Interviewer: A phenylalanine sits on the strand that the target, the cyanobacterial endoribonuclease YbeY, offers to this 64-residue minibinder.

The target sequence is: MVSAELQVDLAVQDHFWSRDSACFVAGQEPPGNPISDDTWRHWFQIWLTALQSDLPPRETYELSLRFTDDAEIRRLNAQYRQKDQPTDVLAFAALEVEYPKVAFSGDPLYLGDIVISIETAQRQAQQQAHSLQQELAWLAAHALLHLLGWDHPDQVSLVRMVEKQAVLLQTVGIPITYDEMDYAPEEDANCNFSVPSSEGSLNRSVVERDEDV

The starting binder is: MKRIIAEYDFHLPADEKKELWDRILAIIDKYDSPEYQLRIRASLLKDSNGEASAYVVNITVYRL

A model of the two together, with the target as the first chain:
Amino acid sequence: MVSAELQVDLAVQDHFWSRDSACFVAGQEPPGNPISDDTWRHWFQIWLTALQSDLPPRETYELSLRFTDDAEIRRLNAQYRQKDQPTDVLAFAALEVEYPKVAFSGDPLYLGDIVISIETAQRQAQQQAHSLQQELAWLAAHALLHLLGWDHPDQVSLVRMVEKQAVLLQTVGIPITYDEMDYAPEEDANCNFSVPSSEGSLNRSVVERDEDV
Amino acid sequence: MKRIIAEYDFHLPADEKKELWDRILAIIDKYDSPEYQLRIRASLLKDSNGEASAYVVNITVYRL
């Protein structure tokens, strides 16, 4: 229904690289930041176009993407989840709160906010032998799916979600194989497995060790 | 505005939902004048596993 091209109003909030603002010139990417704001807007436009069947129809969608450090994201996680655990990404999913689905007036549809810890992303990229760019794209696509109501409470849904993420990354030229991102190791000792019975206590939602060697 | 907020579906126990609603209304009442425009956004906080843990309401006050 939407015509030729949906629009994305993306607010990119850099709480990580810009903290050393003396080094960063307005309009330039800080050293070490692999993805420009314009590239993010382009990627989210491509991704939301590919995901239109998961969206209420609108001409414009709105979301924010914040890059931060472990301290801030841990504080957000502890403050709101009452659990002091590390995490790579938090998603504030607006569609999962009752949104008035009244007749559309052309206002942008707020999808929510994504917060990514650059420090955790850097560690995960190194563990996976991926670039930071690949890791940030993976995390942002993952969080976007959560904003749209995707979930993975079991292995089947996890595989389905990861497959969708890989497709999204291919649309922007960043192919990542499923194995490299996901399973390693929730339990590294190999063990065991499996399952994410994720008591979360363990260390993880980490699953990407399988092909480590 | 108040009516729209009351239609938000916060899957919370009734007493917690009422407390959240009362806090939101207090802010709305404080800035209920022609000098201000409010934007209210609600969301559900999820971690990377999709586990939902909190509702977050952001209220932005614009001075006209």

How do they meet?

Designer: That residue is target Phe92, and binder Ser43, Leu45 and Val56 rest against it. The binder's second strand pairs with the backbone of target Ala91 and Ala93, then turns into a loop beside target His142, His146 and His152. Every structure and binding effect here is computed, with no binder made or measured.

Interviewer: Each design builds on the best so far, the incumbent. What does A42P do?

Designer: It is predicted to stabilize the complex and becomes the incumbent. On the second strand, Ala42 touches target Val97, while proline's larger ring also reaches Tyr99, plausibly covering more nonpolar surface. The pose shifts too, bringing the binder's N-terminus against the target's tail.

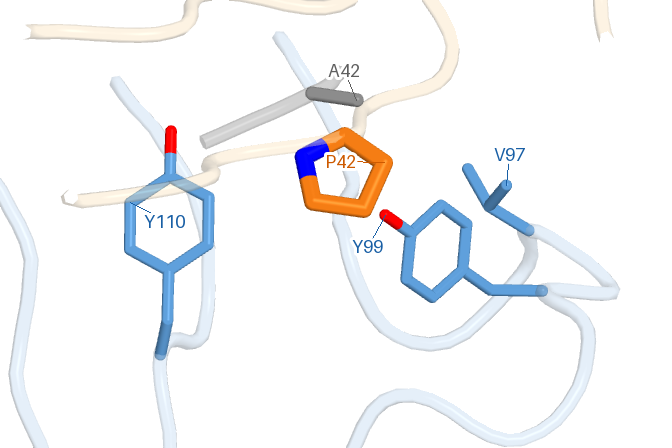
A42P beside target Val97, Tyr99 and Tyr110, with the old side chain gray, the new one orange and the target blue. Here and below, any dashes link polar atoms that lie close in one sampled model; the text counts only contacts that most of the models share.

Interviewer: And E7G+P42A?

Designer: The pair is predicted to destabilize the complex. Glycine gives up the hydrogen bonds from Glu7, on the first strand, to target Gln79 and Tyr80. Alanine loses target Tyr99, and the N-terminal contacts go. Either mutation could be responsible.

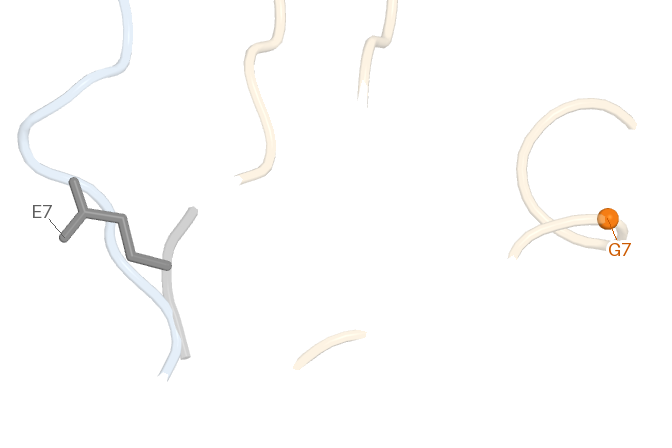
E7G, with the old binder overlaid on the new pose and no target residue close enough to draw.

Interviewer: What about E7Q+G50L?

Designer: Destabilization is predicted here too. Gln7 drops the same hydrogen bonds and only grazes target Glu208. In the binder's loop, Leu50 loses glycine's faint contact with target His146 and Asp151; the turn may need glycine's flexibility.

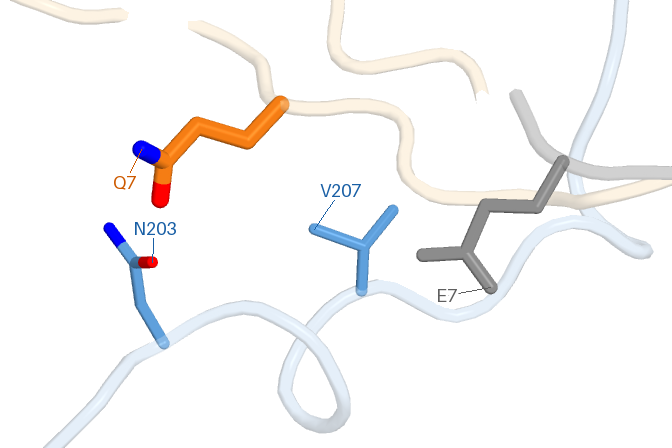
E7Q near target Asn203 and Val207, with the old binder overlaid on the new pose.

Interviewer: How does R41T+L44E fare?

Designer: It is predicted to destabilize the complex severely, and no reliable pose emerges. Both positions lie on the pairing strand. Threonine cannot replace Arg41's salt bridge to target Glu62, and Leu44 lies against target Glu96, which might repel a glutamate.

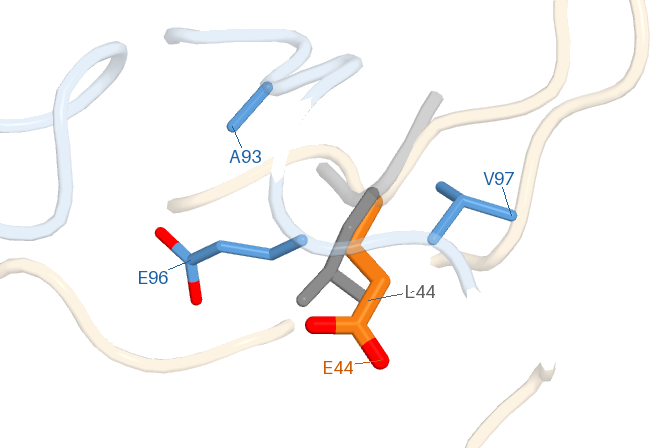
L44E overlaid on the earlier pose, near target Ala93, Glu96 and Val97.

Interviewer: What happens with R3H+S48H?

Designer: The complex is predicted to be much more stable, so this is the new incumbent. Loop residue Ser48 binds the target histidines through its backbone. His48 keeps the bonds to His142 and His146, while its ring packs against target Val89 and Tyr183 and hydrogen-bonds to Asp88, His142 and Glu180. On the first strand, His3 loses arginine's hold on the target's tail, so I suspect the gain comes from His48.

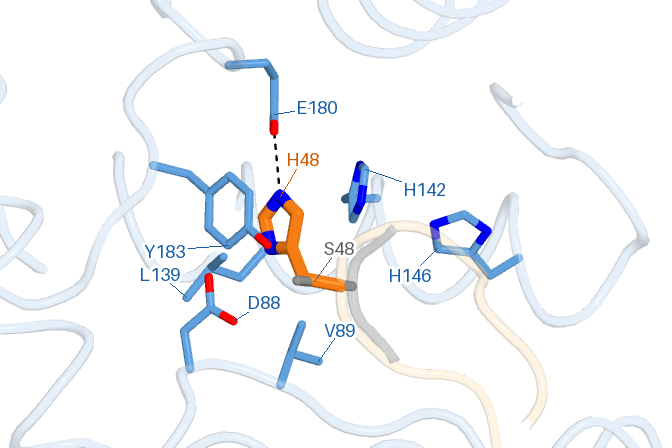
S48H among target Asp88, Val89, His142, His146, Glu180 and Tyr183.

Interviewer: And E7A+L45R?

Designer: A large destabilization is predicted. Leu45 nestles among target Tyr80, Arg81, Leu90 and Phe92, a largely greasy patch that probably rejects a charge. Arg45 ends up by target Val195 and Asn203, and the strand pairing is lost. Glu7 has no steady contact in the incumbent, while Ala7 pairs with the target's tail.

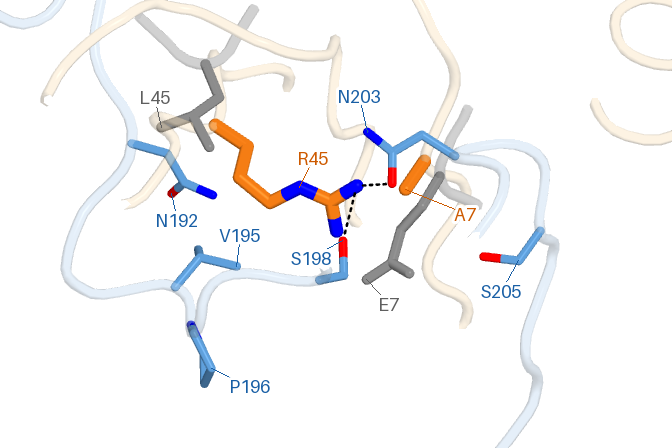
L45R+E7A near target Val195, Asn203 and Ser205, with the old binder overlaid on the new pose.

Interviewer: What does H48S+N49D do to the loop?

Designer: It is predicted to destabilize the complex. Serine keeps backbone hydrogen bonds but loses the ring's contacts, including target Asp88 and Val89. Asp49 gains a backbone bond to target His152 where asparagine only skims it, which apparently doesn't compensate.

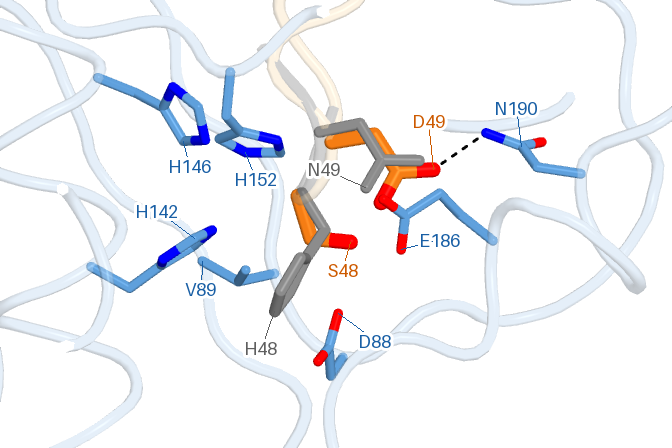
H48S+N49D near target Asp88, Val89, His142, His146 and His152.

Interviewer: How about L25K+N49Y?

Designer: Together they are predicted to stabilize the complex, and both are carried forward. Tyr49 lays an aromatic ring against target His152. On the binder's helix, Lys25 packs against target Pro100, which leucine only brushes, probably using its long hydrocarbon stem. Binder Ile28 reaches Pro100 too as the pose shifts. Either mutation could supply the gain.

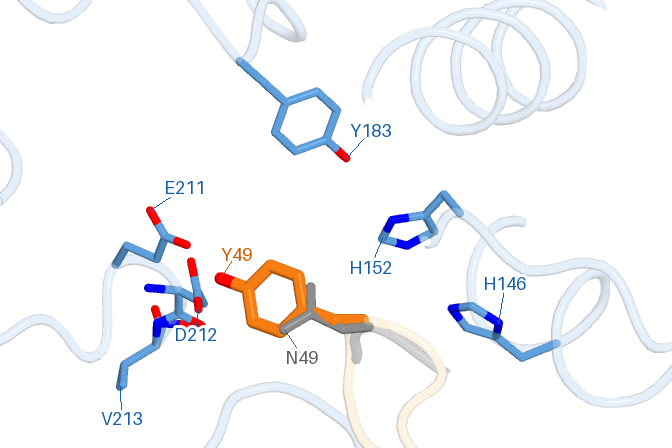
N49Y near target His146, His152 and Tyr183.

Interviewer: What comes of I24R+L45H?

Designer: The prediction is a sharply destabilized complex, with no trustworthy pose. Helix residue Ile24 rests on target Tyr99 and Pro100, and Leu45 on the Phe92 patch. Both nonpolar contacts receive polar side chains, which are probably costly to bury.

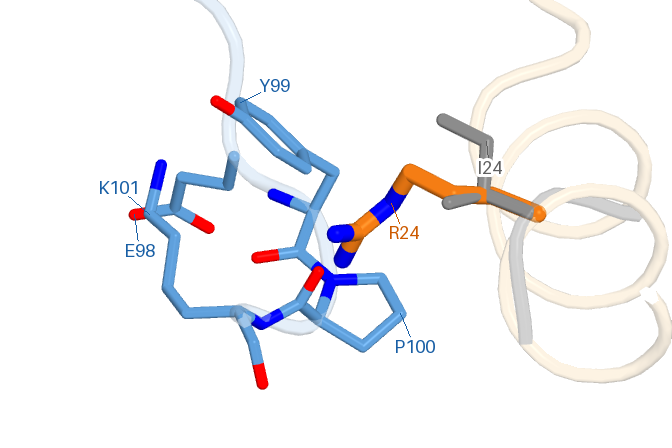
I24R overlaid on the earlier pose, near target Glu98, Tyr99 and Pro100.

Interviewer: And W21Y?

Designer: Predicted stability is essentially unchanged, so the incumbent keeps Trp21. Tyrosine at this helix position loses target Glu98 but still covers Tyr99 and Pro100, suggesting that a smaller aromatic ring suffices.

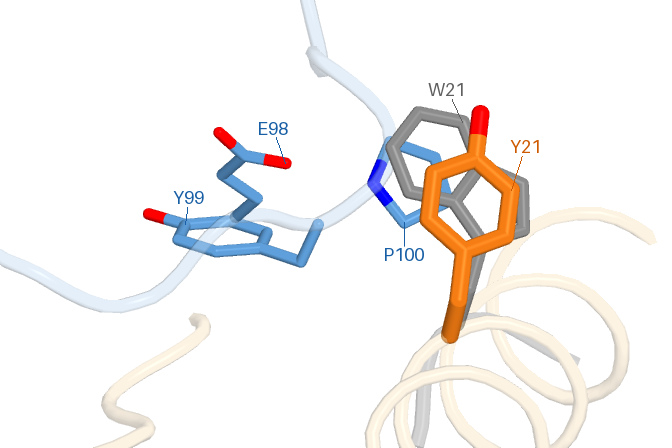
W21Y beside target Glu98, Tyr99 and Pro100.

Interviewer: What about S43T+R63I?

Designer: This design is predicted to stabilize the complex and takes over as incumbent. Ser43 touches only target Phe92, whereas Thr43 also reaches Ala93, Ala94 and Tyr110. Threonine adds a methyl group and favors strands, which may explain the gain. Position 63, on the third strand, has no steady target contact either way, though it could affect the fold.

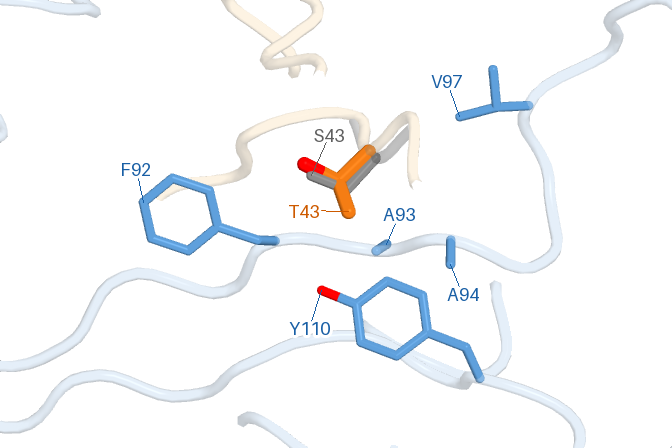
S43T among target Phe92, Ala93, Ala94 and Tyr110.

Interviewer: How does Y49I+S53Y compare?

Designer: It is predicted to destabilize the complex. Ile49 loses tyrosine's contacts with target His152 and Pro185. On the third strand, Ser53 sits against target Arg81, while the bulkier tyrosine only skims nearby residues. The binder adopts a different pose, making the cause hard to locate.

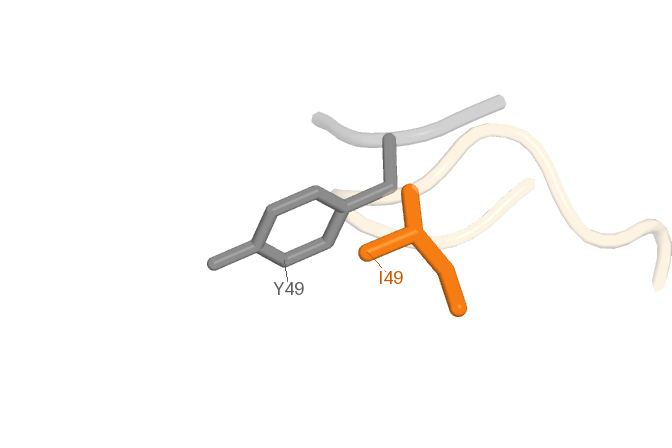
Y49I, with the old binder overlaid on the new pose and no target residue close enough to draw.

Interviewer: And L20I+I28L, in the helix?

Designer: These are predicted to destabilize the complex greatly. Leu20 only grazes target Val97 and Glu98, while Ile28 packs on Pro100 and Val102. Neither replacement holds a steady contact, and binder Ile24 leaves Pro100. The swaps only move a branch, so shape seems to matter here.

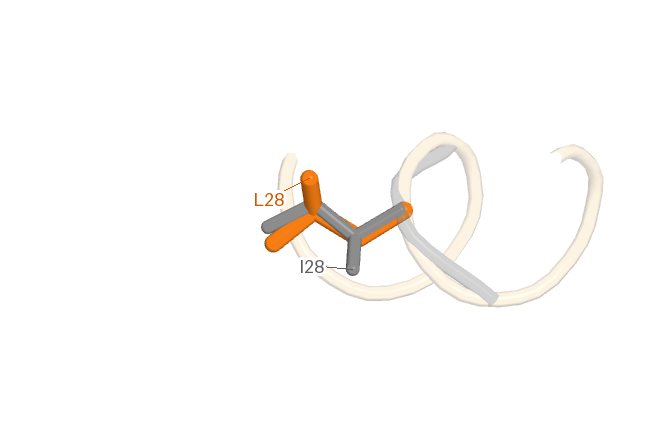
I28L, with the old binder overlaid on the new pose and no target residue close enough to draw.

Interviewer: What does L20Q do alone?

Designer: It too is predicted to leave the complex far less stable. Losing leucine's faint contact hardly explains that. But binder Trp21 also loses target Glu98, and Ile24 loses Tyr99 and Pro100. I infer that Leu20 helps position the helix, a job that glutamine, and perhaps isoleucine, does poorly.

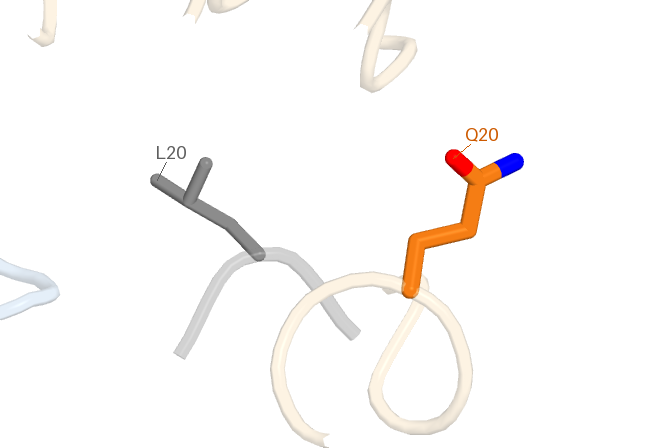
L20Q, with the old binder overlaid on the new pose and no target residue close enough to draw.

Interviewer: What happens with R41K+L45V?

Designer: Destabilization is the predicted result. Lys41 preserves arginine's salt bridge to target Glu62 and its packing on Tyr110. The shorter Val45 keeps target Tyr80 and Phe92 but misses Arg81 and Leu90, probably underfilling the patch. The binder's helix also loses contacts with target Tyr99 and Pro100.

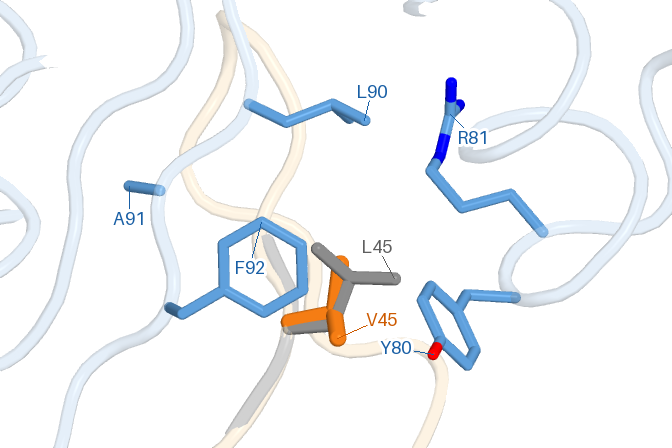
L45V beside target Tyr80, Arg81, Leu90 and Phe92.

Interviewer: And H11R+K25R?

Designer: They are predicted to destabilize the complex strongly. On the first strand, Arg11 packs on target Tyr80 just as histidine does. Arg25 loses lysine's contact with target Pro100, but the contacts alone don't explain so large a drop.

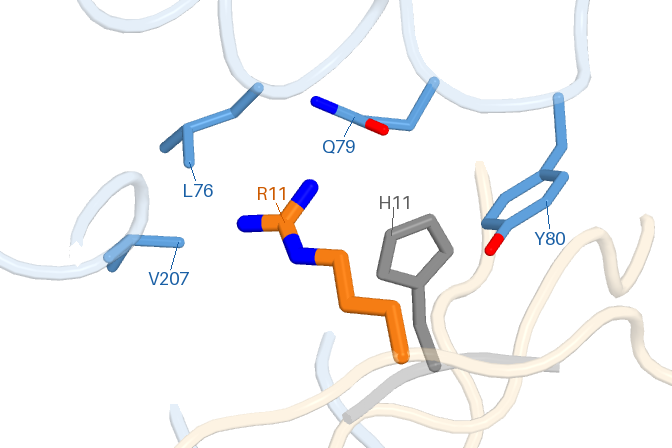
H11R near target Leu76, Gln79 and Tyr80.

Interviewer: How does K46L+Y49R fare?

Designer: The complex is predicted to be heavily destabilized. Leu46 keeps the strand pairing with target Ala91 but cannot make lysine's salt bridge to Glu96 or its hydrogen bond to the His146 backbone. Arg49 holds target His152 but loses Pro185. The pose shifts, and binder Trp21 comes off the target's Pro100 loop.

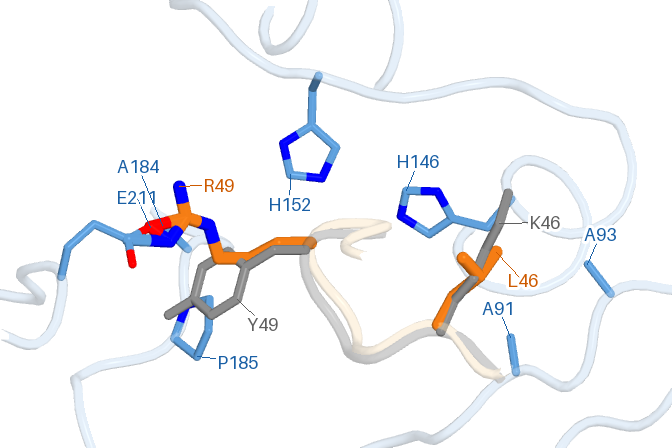
K46L+Y49R near target Ala91, Ala93, His146, His152 and Pro185.

Interviewer: Which design is best overall?

Designer: The one carrying R3H+L25K+A42P+S43T+S48H+N49Y+R63I. It is predicted to form a much more stable complex than the starting binder, with a confidently modelled interface.

Its sequence is: MKHIIAEYDFHLPADEKKELWDRIKAIIDKYDSPEYQLRIRPTLLKDHYGEASAYVVNITVYIL

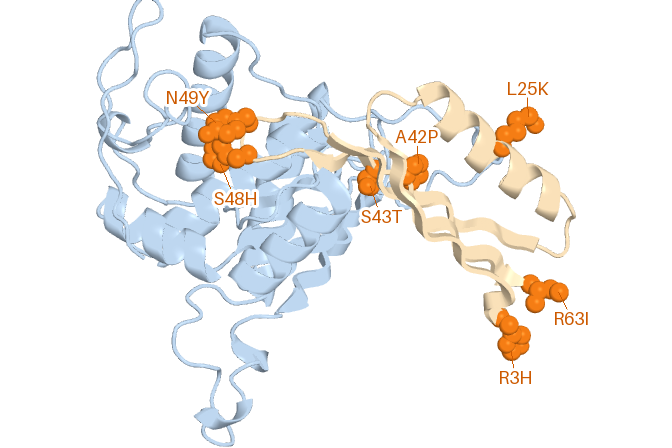
The final complex, with the target pale blue, the binder pale orange and the mutated side chains as orange spheres.

Interviewer: So what does this target want from a binder?

Designer: The predictions favor a strand that pairs with target Ala91 and Ala93 through binder positions 46 and 44. Along it, they favor a positive charge at 41 for target Glu62, proline at 42 for Val97 and Tyr99, threonine at 43, leucine at 45 for the Phe92 patch, and lysine at 46 for Glu96.

In the binder's loop, they favor histidine at 48, against target Asp88 and His142, and tyrosine at 49, against His152 and Pro185. The helix does best covering target Tyr99 and Pro100 with an aromatic ring at 21, isoleucines at 24 and 28, and lysine at 25, apparently supported by Leu20.

Most mutations come in pairs, so individual credit remains uncertain. Still, the predictions argue against polar or shorter side chains at 45, an acid at 44, removing the charges at 41 and 46, and replacing Leu20 or reshaping the helix's nonpolar face.